# Redesigning a minibinder against a bacterial anti-anti-sigma factor

The starting design is a 65-residue minibinder that lays two helices against a largely helical surface of its target, a bacterial anti-anti-sigma factor. All structures and outcomes described here are computed, not measured.

Target sequence: MNKITVARVSGYDAAITRAANADVHVIGAEGELDERAVTALGDEIVGLACAGKQNIVLDLSAVFHLDYRAVRLLAARAAFLRQGGGDLKLCGLSNYLKAIVRASGLWDRFDIHEDVESAASAFAFDRLLE

Starting binder: SLEASTNKMLNVIIRFAQRAEEEGSDEDRYIAESNLAAVHKVAMKNRGRFSPAFQAKQRKHGALD

A model of the two together, with the target as the first chain:
């Protein structure tokens, strides 16, 4: 009940992403990502995509648990962003969260990085290769 | 514009949903249904900012059901 994830969205500003014209946005999540929390997060992601913000990093460094439905829904949102030319890149996963994602069978649905800087830089490199 | 960007994303998911219906897996159908529902929610939040033509397109693609 008191495990609702608080999600905060901010723009990511760095020399490499500015030079590549990679408009990256970071969503910080915390707590437990159950189906209800991920549904709300997914609606925010779709809202960003519909506003033209399709390069999204989800920072999970303050998240301590995911359930199966949370992983599957996140994978659907990543597929949506990729279909539109962007991506949902994940970062900050603990070893525990990595094990959950692997056990779900959906690890390959995500581009997973150690931290926000790595994930955001990956968008910049993707943009430069286009 | 918000309508143009939203229409682009709606077209993307409509094309994917059509492909999923014809030759996709159960997972592809889940992806299509989930993302159409989410786009519908965004469109409803912003309906006053969208032209009547776009609103009709949204209703045609069935997110209300």
């Amino acid at each position: 009940m008191n495990k609702i994830t608080v999600a905060r969205v901010s723009g990511y500003d760095a020399a490499i992403t500015r030079a590549a014209n990679a408009d990256v946005h970071v969503i910080g999540a915390e707590g437990e990502l159950d189906e209800r929390a991920v549904t709300a997060l997914g609606d925010e992601i779709v809202g960003l995509a519909c506003a033209g913000k399709q390069n999204i990093v989800l920072d999970l460094s303050a998240v301590f648990h995911l359930d199966y439905r949370a992983v599957r829904l996140l994978a659907a949102r990543a597929a949506f962003l990729r279909q539109g030319g962007g991506d949902l890149k994940l970062c900050g996963l603990s070893n525990y969260l990595k094990a959950i994602v692997r056990a779900s069978g959906l690890w390959d649905r995500f581009d997973i990085h150690e931290d926000v800087e790595s994930a955001a830089s990956a968008f910049a490199f993707d943009r430069l290769l286009e | 514009s918000l309508e143009a960007s939203t229409n682009k994303m709606l077209n993307v998911i409509i094309r994917f949903a059509q492909r999923a219906e014809e030759e996709g897996s159960d997972e592809d159908r889940y992806i299509a249904e989930s993302n159409l529902a989410a786009v519908h929610k965004v469109a409803m939040k912003n309906r006053g900012r969208f032209s009547p033509a776009f609103q009709a397109k949204q209703r045609k693609h069935g997110a209300l059901d």

The binder's first helix rests on target Cys50, Phe80 and Gln83. Its second runs from target Arg72 and Arg109, past Ala76 and Arg77, to Val46 and Asp43. Each round makes replacements in the template, the best design so far.

## Round 1: L2I

The L2I variant is predicted to bind the target worse. Leu2, in the first helix, packs against target Ala51, whereas isoleucine only grazes target Cys50. Binder Thr6 also loses its backbone hydrogen bond to Cys50, suggesting that the differently branched side chain unsettles this end of the helix.

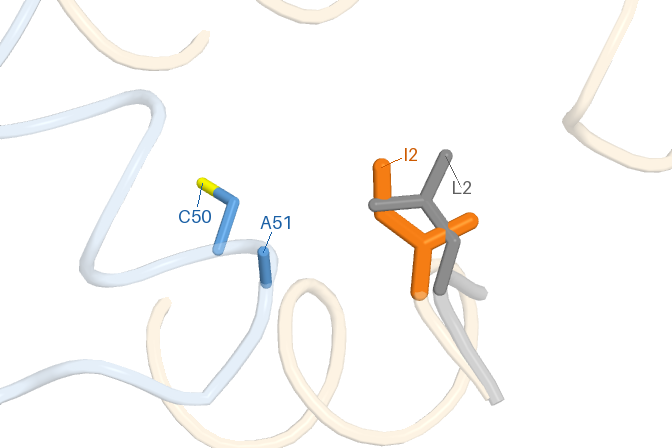
L2I beside target Cys50 and Ala51, with the old side chain gray, the new one orange and target residues blue. Only one of the repeated predictions is pictured each time, with dashes for its possible hydrogen bonds; the text counts only contacts that most of the models share.

## Round 2: D26E and E27D

Grafting D26E and E27D onto the template improves its predicted grip. In the second helix, Asp26 has no steady partner, but the longer Glu26 forms a salt bridge with target Arg72. Position 27, though shortened, keeps its bridges to target Arg72 and Arg109. The added charge pair is a plausible cause, although neither replacement is tested alone. Both enter the template.

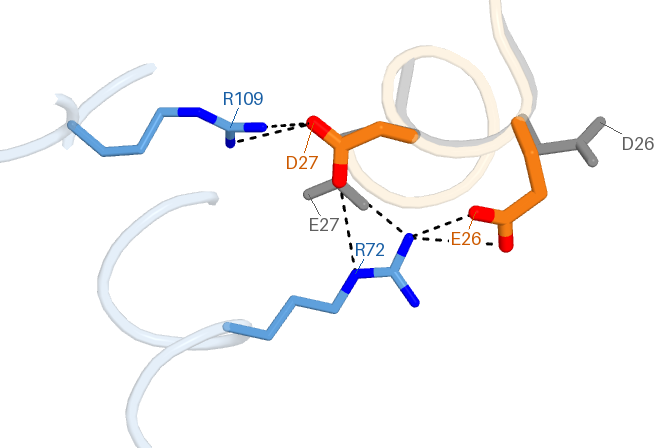
D26E and E27D with target Arg72 and Arg109.

## Round 3: K8P

Predicted affinity falls with K8P. Lys8 hydrogen-bonds to the backbone of target Gly84, a contact proline does not keep. Proline also lacks the amide hydrogen a helix needs, so distortion may explain why neighboring Met9 leaves target Ala49.

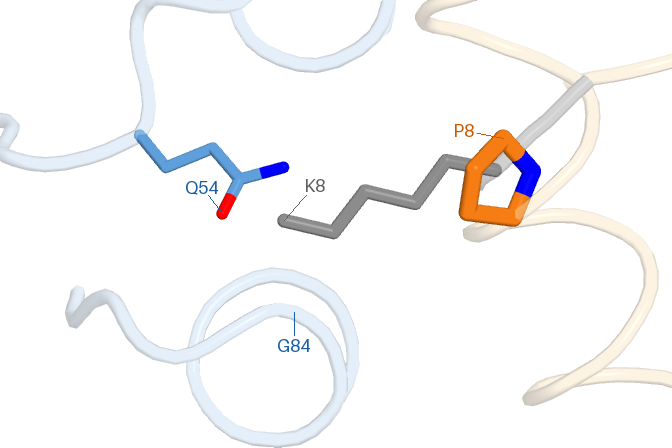
K8P with target Gln54 and Gly84.

## Round 4: N35R and A38V

Together, N35R and A38V greatly weaken the predicted interaction. In the template's second helix, Asn35 hydrogen-bonds to target Arg77 and the backbone of Ala76 while packing on Phe80, and Ala38 touches target Val46. The variant cannot be placed reliably, so its contacts are unknown. Arginine might be repelled by Arg77, but the two replacements cannot be judged separately.

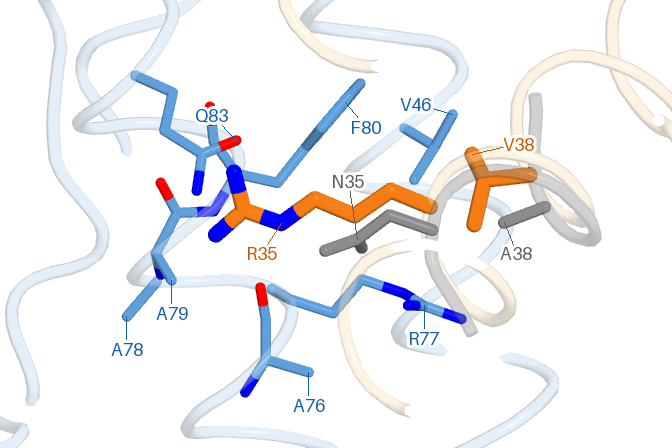
N35R and A38V laid onto the earlier design's pose, near target Val46, Ala76, Arg77 and Phe80.

## Round 5: N35Q

With N35Q, binding is expected to drop far below the template's. Glutamine keeps the amide and adds just one methylene, yet no trustworthy pose emerges. The hydrogen bonds to target Ala76 and Arg77 probably depend on asparagine's exact reach.

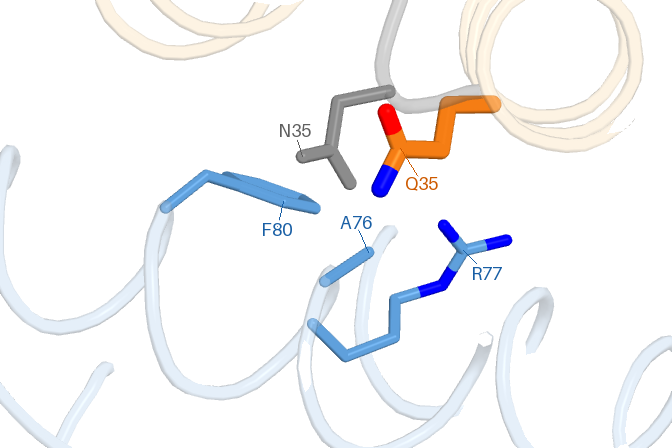
N35Q with target Ala76, Arg77 and Phe80.

## Round 6: M9F

The M9F variant, set against the template, is a stronger predicted binder. Met9 lies among target Ala49, Cys50, Phe80 and Gly84. Phenylalanine gives up Cys50 but adds Gln54 and Leu81, and its broad, rigid ring seems to fill this mostly nonpolar hollow better. Nearby, binder Lys8 gains a hydrogen bond to target Gln54, while Thr6 loses its hydrogen bonds to target Cys50. Phe9 is carried forward.

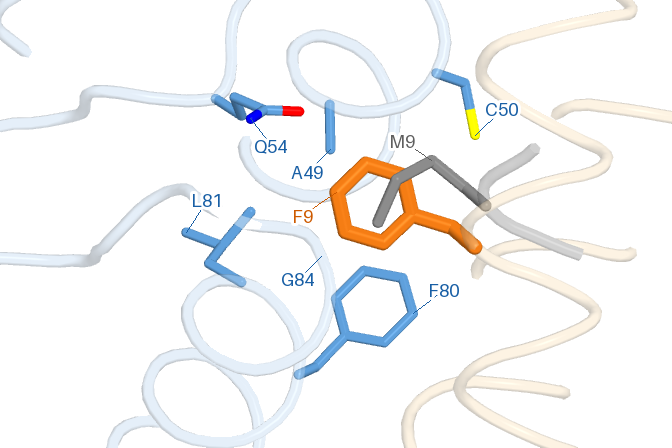
M9F among target Ala49, Cys50, Gln54, Phe80, Leu81 and Gly84.

## Round 7: V12I

The V12I variant is modelled as binding worse. Both side chains pack from the first helix onto target Phe80 and Gln83, so the extra carbon finds no new partner. Binder Ile31 loses target Ala79, but the contacts offer no clear explanation.

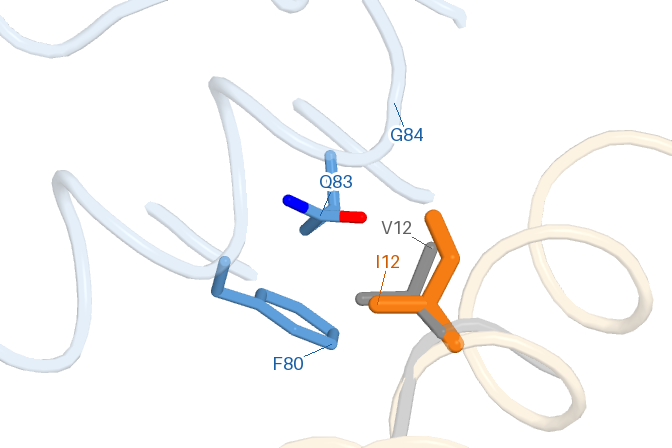
V12I with target Phe80, Gln83 and Gly84.

## Round 8: L2Q and E26Q

Adding L2Q and E26Q loosens the predicted grip sharply. Leu2, which now packs on target Cys50, gives way to a polar side chain that scarcely reaches it. Neutral Gln26 cannot keep the salt bridge to target Arg72. Either loss, or both, could be responsible.

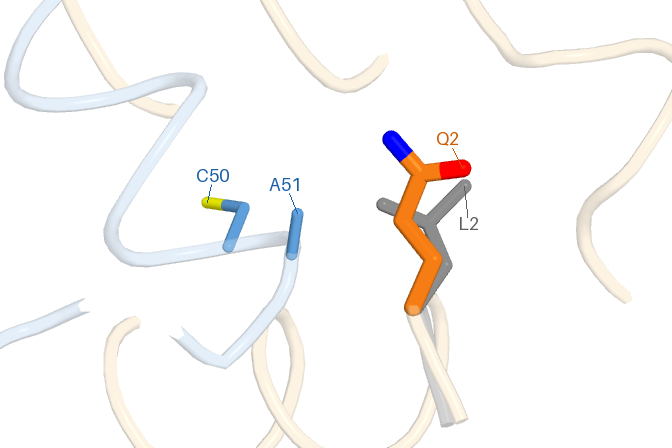
L2Q with target Cys50 and Ala51.

## Round 9: A38H

Predicted affinity is essentially unaltered by A38H. Where alanine touches target Val46, histidine also packs on Gly42 and Asp43 and hydrogen-bonds to Asp43, Arg77 and the Thr39 backbone. The cost of stripping water from polar groups may offset these gains, as may binder Val42 losing target Val46. The template keeps alanine.

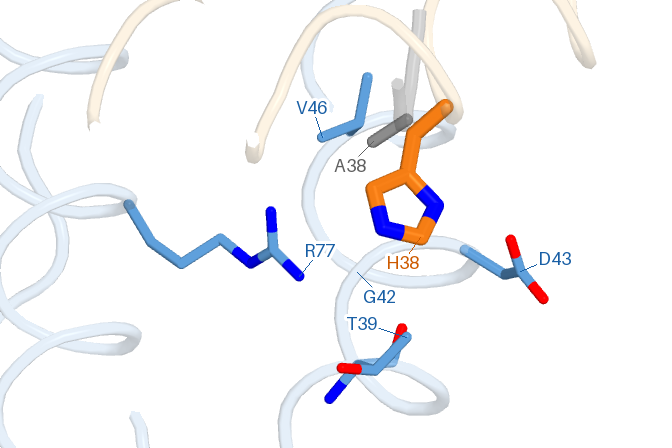
A38H with target Thr39, Gly42, Asp43, Val46 and Arg77.

## Round 10: L2Y

L2Y weakens the computed interaction. Tyrosine retains leucine's contact with target Cys50 and adds Ala51, but binder Val12, Phe16 and Tyr30 lose packing on target Phe80, Ala79 and Ala76, respectively. The large ring may shift the binder at the expense of its central contacts.

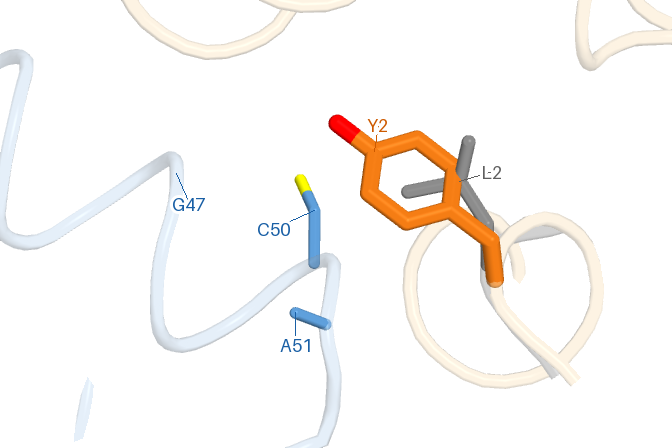
L2Y with target Gly47, Cys50 and Ala51.

## Round 11: A38F

With A38F, binding is expected to stay roughly level. The ring extends beyond target Val46 to Thr39, Gly42, Asp43 and Arg77, while binder Lys41 and Val42 lose packing on Asp43 and Val46. Like histidine, it appears to trade one contact for another, and it is not retained.

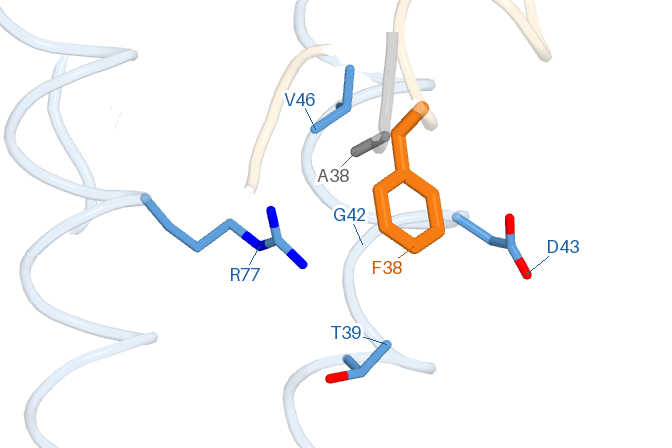
A38F with target Thr39, Gly42, Asp43, Val46 and Arg77.

## Round 12: Y30D

The Y30D variant is a far weaker predicted binder than the template. Tyr30, in the second helix, covers target Arg72, Leu73 and Ala76, whereas aspartate makes no lasting contact. Binder Phe9 also slips from target Gln54 and Leu81. Despite the nearby arginines, this position seems to need a broad packing surface more than a negative charge.

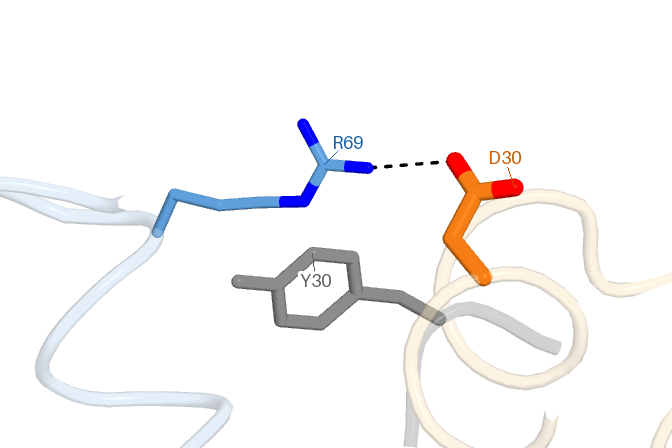
Y30D near target Arg69, with the old binder laid onto the new pose.

## Round 13: V39L

The V39L variant is predicted to bind better. Val39, in the second helix, only brushes target Val46, Cys50 and Phe80. Leucine settles against Val46, and binder Val42 gains target Gly47. Longer reach and leucine's greater preference for helices may both help. Leu39 joins the template.

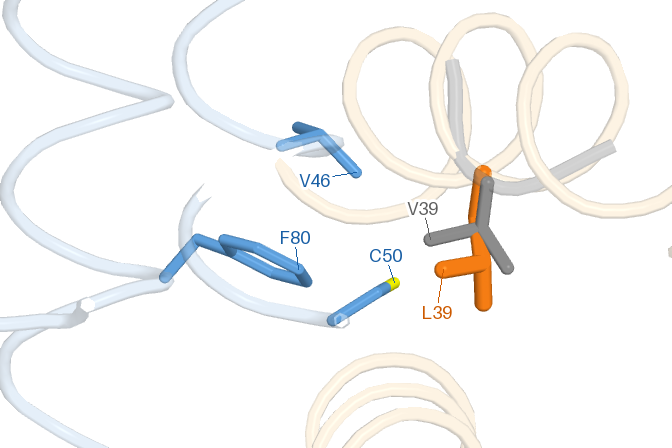
V39L with target Val46, Cys50 and Phe80.

## Round 14: R15P and E26D

Introducing R15P and E26D loosens the modelled grip. Arg15 only skims target Gln83, and proline has no stable contact. Asp26 preserves the bridge to target Arg72, while binder Phe9, Val12 and Phe16 each lose packing. Proline disturbing the first helix would fit these losses, though its effect is not isolated.

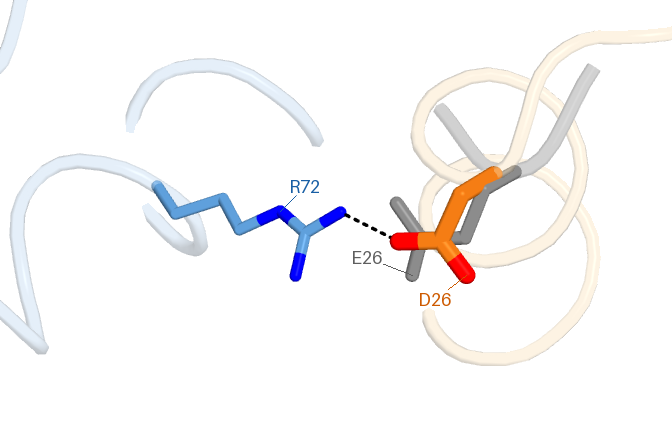
E26D with target Arg72.

## Round 15: F16Y

Predicted affinity barely changes with F16Y. Phe16 packs on target Ala79 and Gln83; tyrosine keeps only Gln83, and its hydroxyl finds no hydrogen-bond partner on the target. Either ring appears acceptable, and phenylalanine stays.

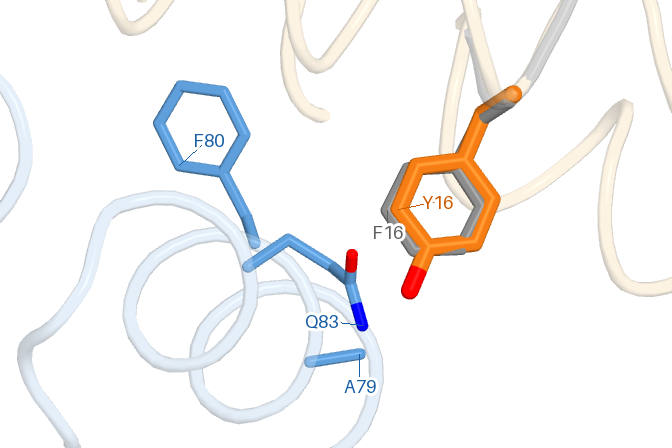
F16Y with target Ala79, Phe80 and Gln83.

## Round 16: S5M

S5M weakens the predicted interaction. Ser5, in the first helix, touches target Cys50. Methionine also reaches Gly52 in a target loop, while binder Val42 loses target Gly47. These small changes leave the decline unexplained.

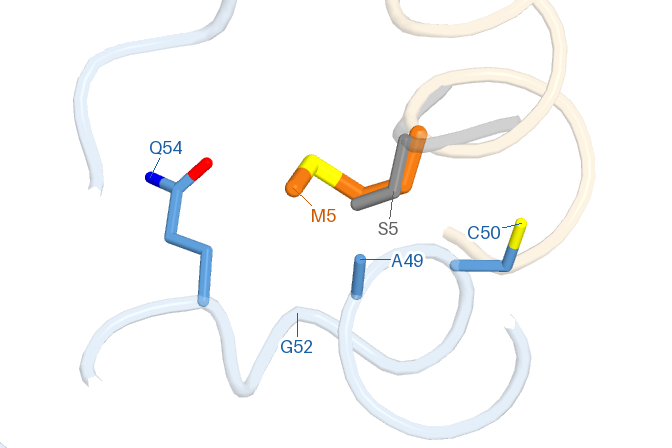
S5M with target Ala49, Cys50, Gly52 and Gln54.

## The resulting design

The best design combines M9F, D26E, E27D and V39L. Its interface is modelled with confidence, and it is predicted to bind far better than the starting design.

Final binder: SLEASTNKFLNVIIRFAQRAEEEGSEDDRYIAESNLAALHKVAMKNRGRFSPAFQAKQRKHGALD

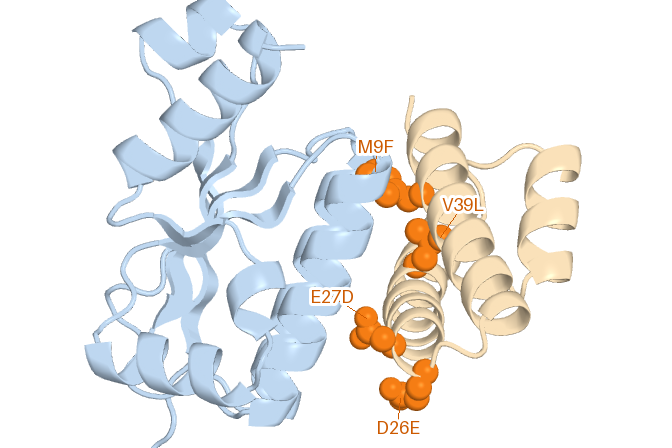
The final complex, with the target pale blue, the binder pale orange and side chains that differ from the start as orange spheres.

## What this target wants

The predictions favor nonpolar packing flanked by charge pairs. On the binder's first helix, Phe9 fills the hollow by target Phe80 and Leu81, supported by Leu2, Val12 and an aromatic ring at position 16. On the second, they favor Tyr30 over target Leu73 and Ala76, Leu39 against target Val46, and the short amide of Asn35 at target Ala76 and Arg77. Acidic side chains at binder positions 26 and 27 suit target Arg72 and Arg109, while Lys41 pairs with target Asp43.

They argue against lengthening Asn35, exchanging Tyr30 for a small acid, or placing proline in the first helix. Extra bulk is disfavored at binder positions 2, 5 and 12, and rings at position 38 add contacts with no predicted gain.